The target is a DUF982 domain-containing protein from the Rhizobium/Agrobacterium group, or possibly one domain of it. The site consists of helical surfaces and the loop between them, and mixes hydrophobic and charged side chains. The binder is a nanobody, numbered sequentially rather than by an antibody scheme. All structures and binding outcomes here are computed, not measured.

Target sequence: MESGTNGSNFNLIGWRSSNVTSSIKRVFRPLRFDREGNGCIFIGSVEDAIEFVADSWPVRAGEAYENALQACIDGINDRISPNAVRQILYSSATAAGLHVSE

Starting nanobody: QVQLVESGGGLVQAGGSLRLSCAASGSIFRIFAMGWYRQAPGKQREVVATSRSNGKTNYADSVKGRFTISRDNDKNTVDLQMNNLKPEDTADYYCRALIIERGGSLDIYWGQGTQVTVSS

Structure prediction before any mutation:
Amino acid sequence: MESGTNGSNFNLIGWRSSNVTSSIKRVFRPLRFDREGNGCIFIGSVEDAIEFVADSWPVRAGEAYENALQACIDGINDRISPNAVRQILYSSATAAGLHVSE
Amino acid sequence: QVQLVESGGGLVQAGGSLRLSCAASGSIFRIFAMGWYRQAPGKQREVVATSRSNGKTNYADSVKGRFTISRDNDKNTVDLQMNNLKPEDTADYYCRALIIERGGSLDIYWGQGTQVTVSS
């Protein structure tokens, strides 16, 4: 939980997605996604969420998928907070039948 | 800014083949998903094939075994090889991509479409 800093420097020029070596991420309290018979993954940032939705979402169509994708877009563009992304991702994943927990 | 441009559409007889191509250009930092959608008259737009950034592909059941999506990340292109075409494949075909611009904006982009007509 970083203390919030209001300002434009968090909308970095030259956005970096899943590369964590030099990037500021839009963090939120992680969500846990269980895979069928096969461990779990944790998603704790908007940057990780877009990688997950873009590459791991099981059905590439439908309202749940499009809502999750739009939330990630809105979060990367700083239109909604990282926590708002988290909540939309949780509800969309639940609607899609994914095994997600807080 | 960022543009997707489709090419390769046209008129073909049933059983024939076409190859669609989509090129992304502009101030691109990264492309995540790219894919092809289609819309027949009076129907909703539907997904045909997608290519994820990790190389995984997905196909609509109606095109499996006949269509092949391929992606060239160096050229920022996605192609759709369509074999054994059927009249039911007649539609406007649209390229879609999820793209981060160099300025950091992320969005979904659509091409203007290319018409495929399959005559019987």

Each variant is built on and compared with the reference, the best design so far, beginning with this nanobody.

## Isoleucine in CDR2

If you try N54I in the binder, what do you expect for binding? A large predicted decline. In the reference, N54 rests against target D55, whereas the variant has no reliable pose. A polar amide probably suits this acidic neighbor better than a branched hydrocarbon does.

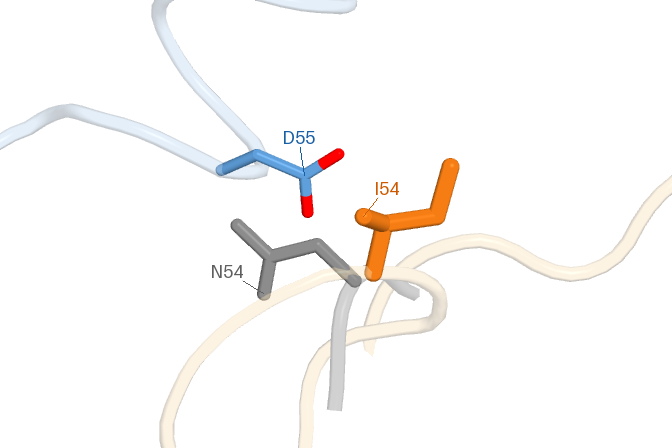
N54I near target D55, overlaid on the reference pose, with the old side chain gray, the new one orange and target residues blue. Dashes in these pictures mark polar contacts in a single prediction; the text follows the consensus of the predictions, so the two can differ.

## Two tryptophans and a lysine

Does the R52W, R96K, D107W variant lose affinity? Yes, it is predicted to. R52 in CDR2 hydrogen-bonds to the backbone of target D55 and W57, but W52 lies against target E47, I50 and I76 in a different pose. In CDR3, K96 pairs with target E51 instead of E66, and W107 meets target R60. This rearrangement hides each change's contribution.

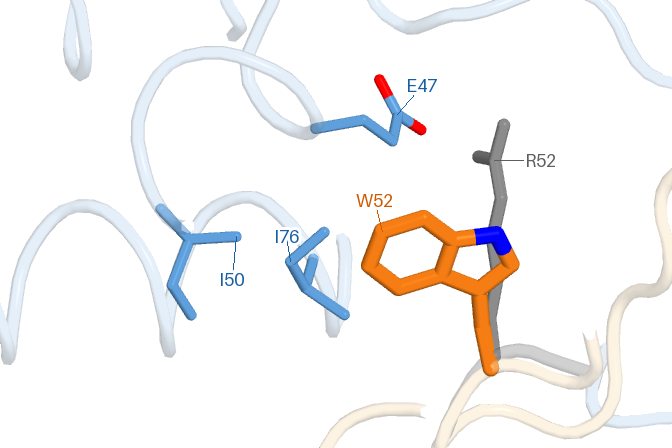
R52W with target E47, I50 and I76, the reference binder overlaid on the new pose.

## A change in each CDR

Is the F29L, N54S, R96N variant a stronger or weaker candidate? Much weaker, the prediction suggests, with no dependable pose. In the reference, F29 touches target R16, N54 touches target D55, and R96 forms a salt bridge with target E66. Neutral asparagine cannot replace that charge, though any of the three changes could be responsible.

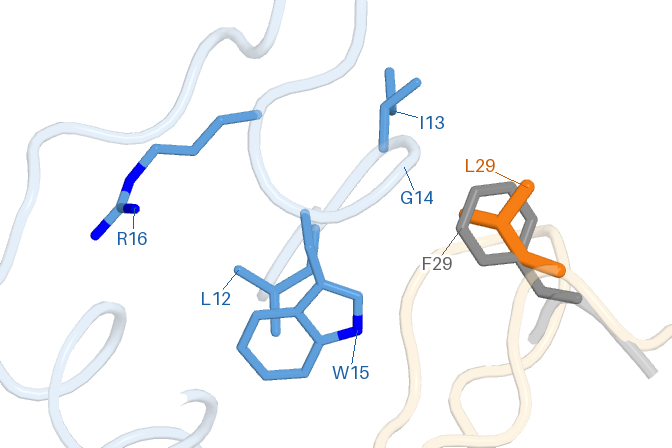
F29L beside target residues L12 through R16.

## Positions 50 and 58

What would you anticipate from T50I with N58Y? A predicted improvement, making this the reference. Binder Y58 covers target R60 and A61, where asparagine reached only R60, while binder I50 merely grazes target A61 and Y65. Framework Y37 gains a hydrogen bond to target E66, and binder R52 loses its bond to the target D55 backbone but escapes the like charge of target R60. The broad ring plausibly helps, although neither change is tested alone.

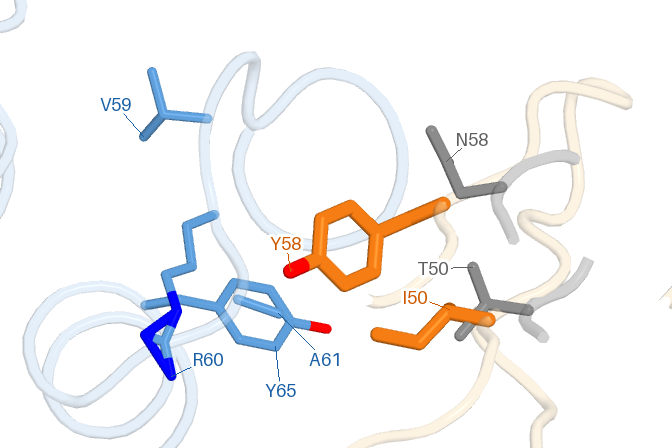
N58Y and T50I with target V59, R60, A61 and Y65.

## Two aliphatic substitutions

Does Y58L with L98V cost affinity? Yes, a great deal in the model. Binder L58 retains target A61 but loses R60. In CDR3, L98 spans target I50, L69 and I73, while the shorter valine reaches only L69. Reduced coverage at either position could explain the drop.

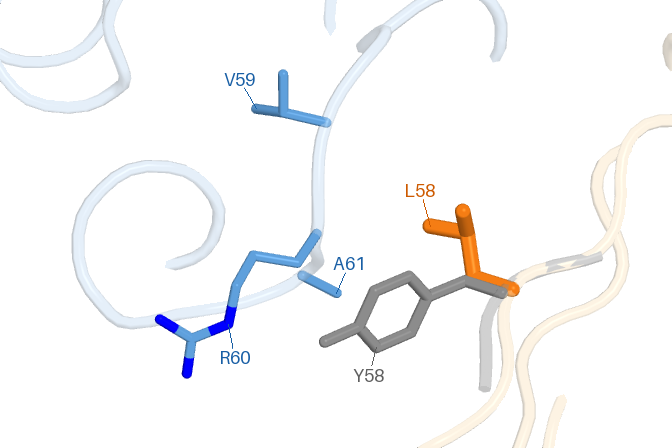
Y58L beside target V59, R60 and A61.

## Threonine and phenylalanine

Would S53T with Y58F make a stronger or weaker candidate? Weaker, by prediction. Binder T53 preserves serine's hydrogen bonds to target D55, and F58 sits on target V59 and R60 rather than R60 and A61. The missing tyrosine hydroxyl or the added threonine methyl may matter, but the contacts offer no clear explanation.

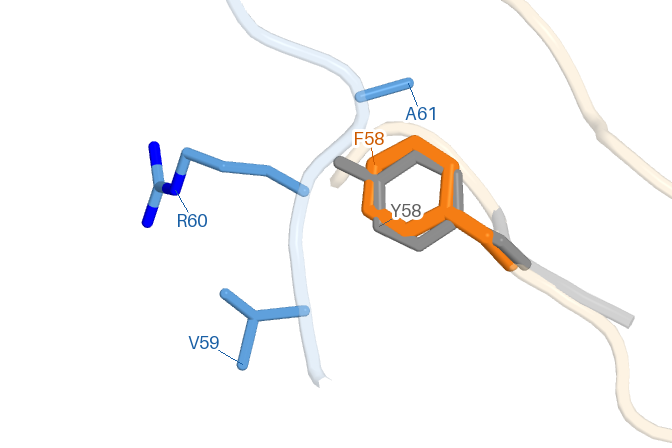
Y58F beside target V59, R60 and A61.

## Rings in CDR1 and CDR2

How would you expect F32H with R52W to affect binding? The prediction is a steep decline, without a credible pose. In the reference, F32 lies on target A54, and R52 contacts target D55 and W57. Histidine may be too polar for the first spot, or tryptophan too bulky for the second; both variants containing W52 lose the reference pose.

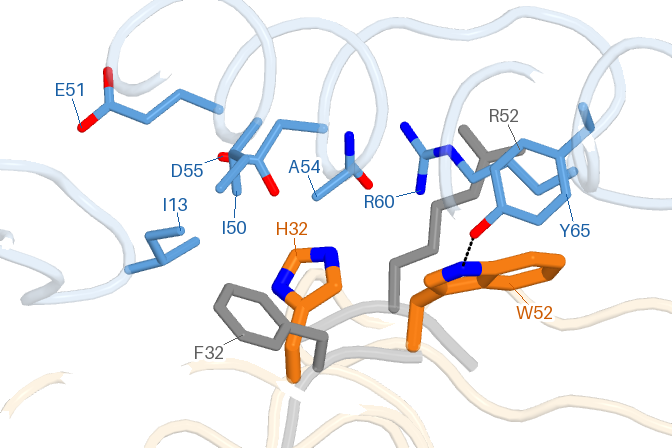
R52W and F32H amid target I50, E51, A54, D55, R60 and Y65.

## Positions 53, 58 and 107

Does the S53H, Y58Q, D107I variant lose affinity? Yes, the predicted loss is large. In a different pose, binder H53 contacts target E47, D48 and E51 instead of D55. Q58 loses tyrosine's hold on the target loop, and I107 makes no lasting contact where aspartate had only marginal ones. Histidine may not fit serine's space, though that is not isolated.

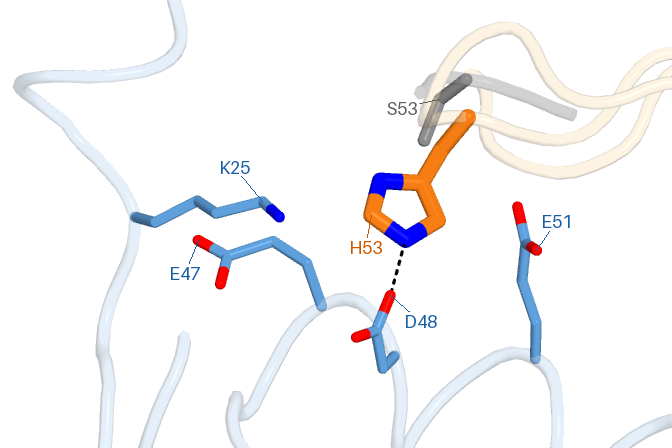
S53H with target K25, E47, D48 and E51, the reference binder overlaid on the new pose.

## Leucine in CDR1

Is the A33L variant a stronger or weaker candidate? Stronger, the model suggests, and it becomes the reference. Alanine only brushes target A54 and Y65, whereas leucine settles against target A54 and L69, probably filling a hydrophobic gap. Binder I50 also reaches target V59, and R52 bonds to the target A54 backbone. The predicted gain comes despite losing the hydrogen bond from binder Y37 to target E66.

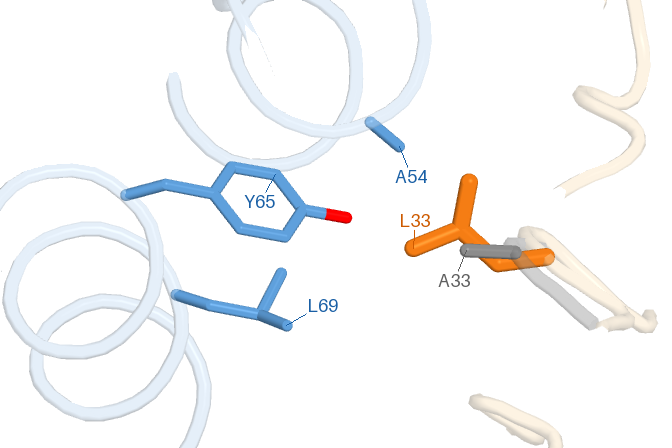
A33L with target A54, Y65 and L69.

## Along CDR3

What do you anticipate from G104N, L106K and I108V together? A large computed decline, with no trustworthy pose. In the reference, G104 scarcely meets the target, but L106 nestles among target I50, I73 and I76, and I108 touches target I73. Placing a charge in this hydrophobic patch is the likeliest problem, though shortening I108 or losing glycine's flexibility could contribute.

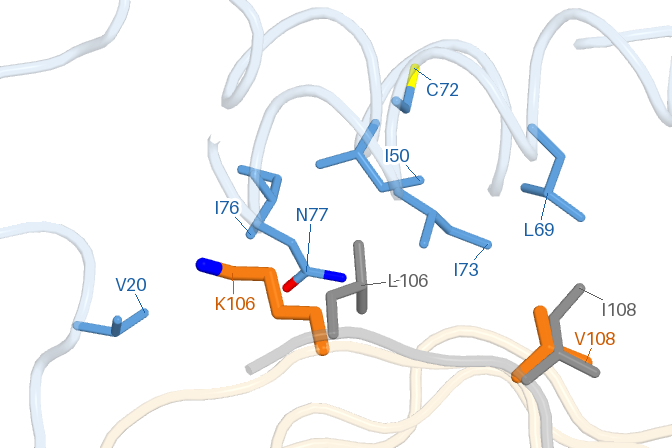
L106K and I108V overlaid on the reference pose, near target I50, L69, I73, I76 and N77.

## An isomer and a glycine

Does I50L with S53G weaken binding? No, predicted affinity is about the same, and the reference stays. Binder L50 contacts target V59 as isoleucine does, and G53 still hydrogen-bonds to target D55 through its backbone. The serine hydroxyl seems dispensable here, and losing the contact between binder L33 and target L69 brings no evident penalty.

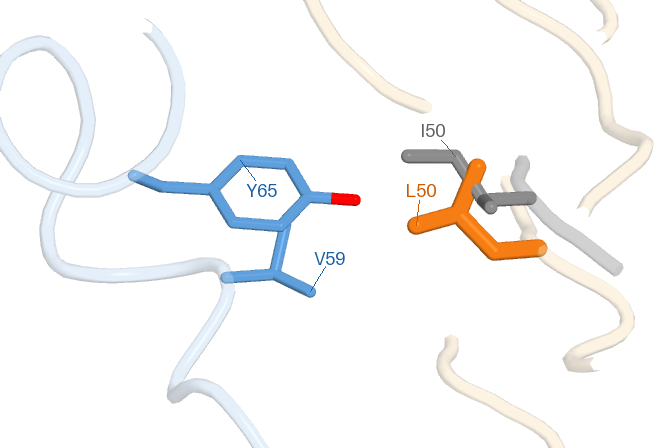
I50L beside target V59 and Y65.

## Redistributing bulk

Would I50W with Y58V be a stronger or weaker candidate? Far weaker, according to the model. Binder W50 contacts target R60 instead of V59, while V58 barely reaches R60. Binder L33 also comes away from target A54 and L69. A large ring at 50 apparently cannot stand in for one at 58, and may disturb nearby packing.

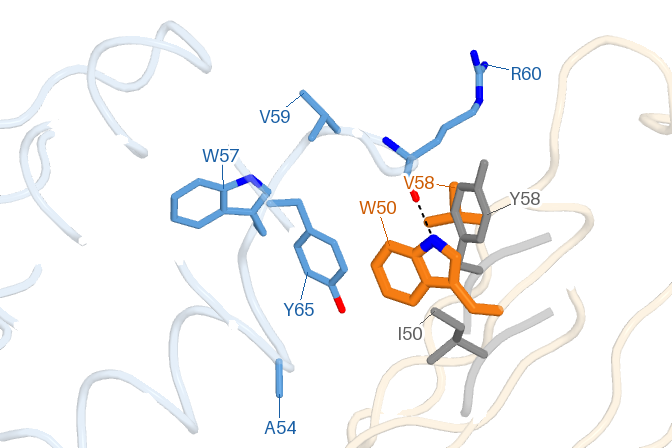
I50W and Y58V with target A54, W57, V59, R60 and Y65.

## Glutamine in CDR3

If you try R96Q alone, what do you expect? A large drop in predicted binding. Arginine's salt bridge to target E66 disappears, and glutamine finds no steady partner. Binder L33 and R52 also lose contacts, suggesting that the charge pair helps seat the wider interface. Charge alone may not suffice, since the earlier K96 variant, with its other changes, pairs elsewhere.

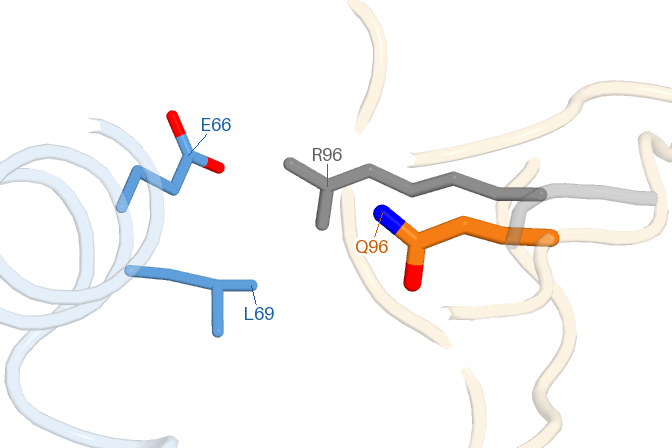
R96Q near target E66 and L69.

## Three CDR2 positions

Does the I50T, T57I, Y58N variant lose affinity? Yes, heavily in the prediction. The restored starting residues, T50 and N58, only skim target R60, giving up the packing on target V59 and R60 as the pose shifts. Binder position 57 has no stable contact either way, so the reversions are the likelier cause.

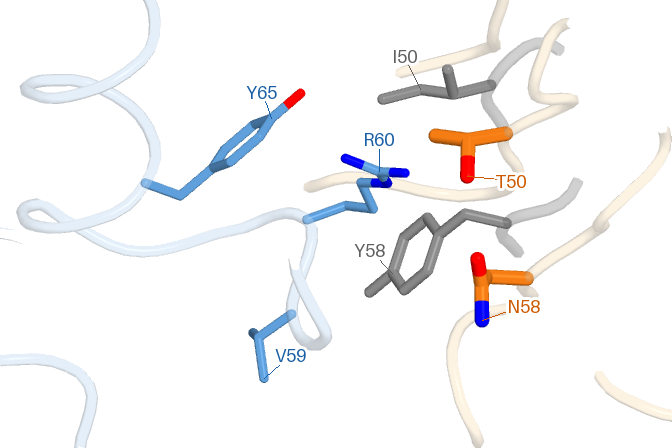
Y58N and I50T with target V59, R60 and Y65.

## Small side chains

Is the R52T, S53G, S105T variant a stronger or weaker candidate? Stronger, as modelled, so it becomes the reference. Binder T52 and G53 give up hydrogen bonds to the target, and T105, like serine, only grazes target N77. As the pose shifts, binder N54 bonds to the side chain of target D55 instead of its backbone, K56 reaches D55 too, and binder I50 moves onto target R60. Trimming CDR2 may allow this reseating, but no single change can be credited.

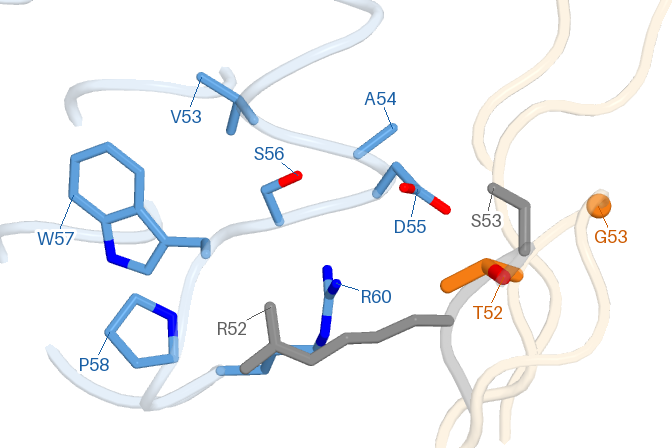
R52T and S53G beside target A54, D55, W57 and R60.

## Leucine at 105

What would you expect T105L to do to binding? Essentially nothing, by prediction, so the reference stays. Binder L105 leans on target N77, which threonine hardly reaches. Hydrocarbon against a polar amide probably adds little.

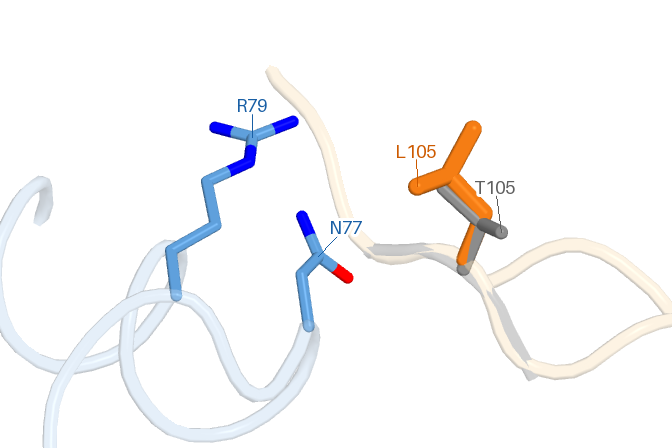
T105L near target N77 and R79.

## What this target wants

The best design carries A33L, T50I, R52T, S53G, N58Y and S105T. It has a confidently modelled interface and is predicted to bind far better than the start.

Final nanobody: QVQLVESGGGLVQAGGSLRLSCAASGSIFRIFLMGWYRQAPGKQREVVAISTGNGKTYYADSVKGRFTISRDNDKNTVDLQMNNLKPEDTADYYCRALIIERGGTLDIYWGQGTQVTVSS

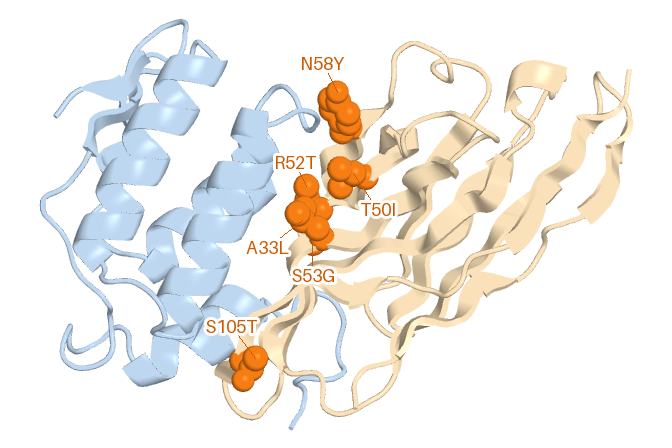
The final complex, with the target pale blue, the binder pale orange and side chains that differ from the start as orange spheres.

The predictions favor hydrophobic side chains against the target's helices: binder F32 and L33 over target A54, and binder L98, L106 and I108 over the patch of target I50, I73 and I76. Along target V59 and R60, they favor tyrosine at binder position 58, supported by isoleucine at 50, where leucine also seems tolerated.

Target acids call for positive or polar partners: binder R96 for target E66, binder N54 and K56 for target D55, and binder R30, never varied, for target E51. Small residues suit binder positions 52 and 53, while extra bulk at 105 brings no predicted gain.

The clearest things to avoid are neutralizing R96 and making N54 hydrophobic. Combined changes also argue, less directly, against tryptophan at binder 50 or 52, replacing Y58, and shortening or charging the hydrophobic residues of CDR3.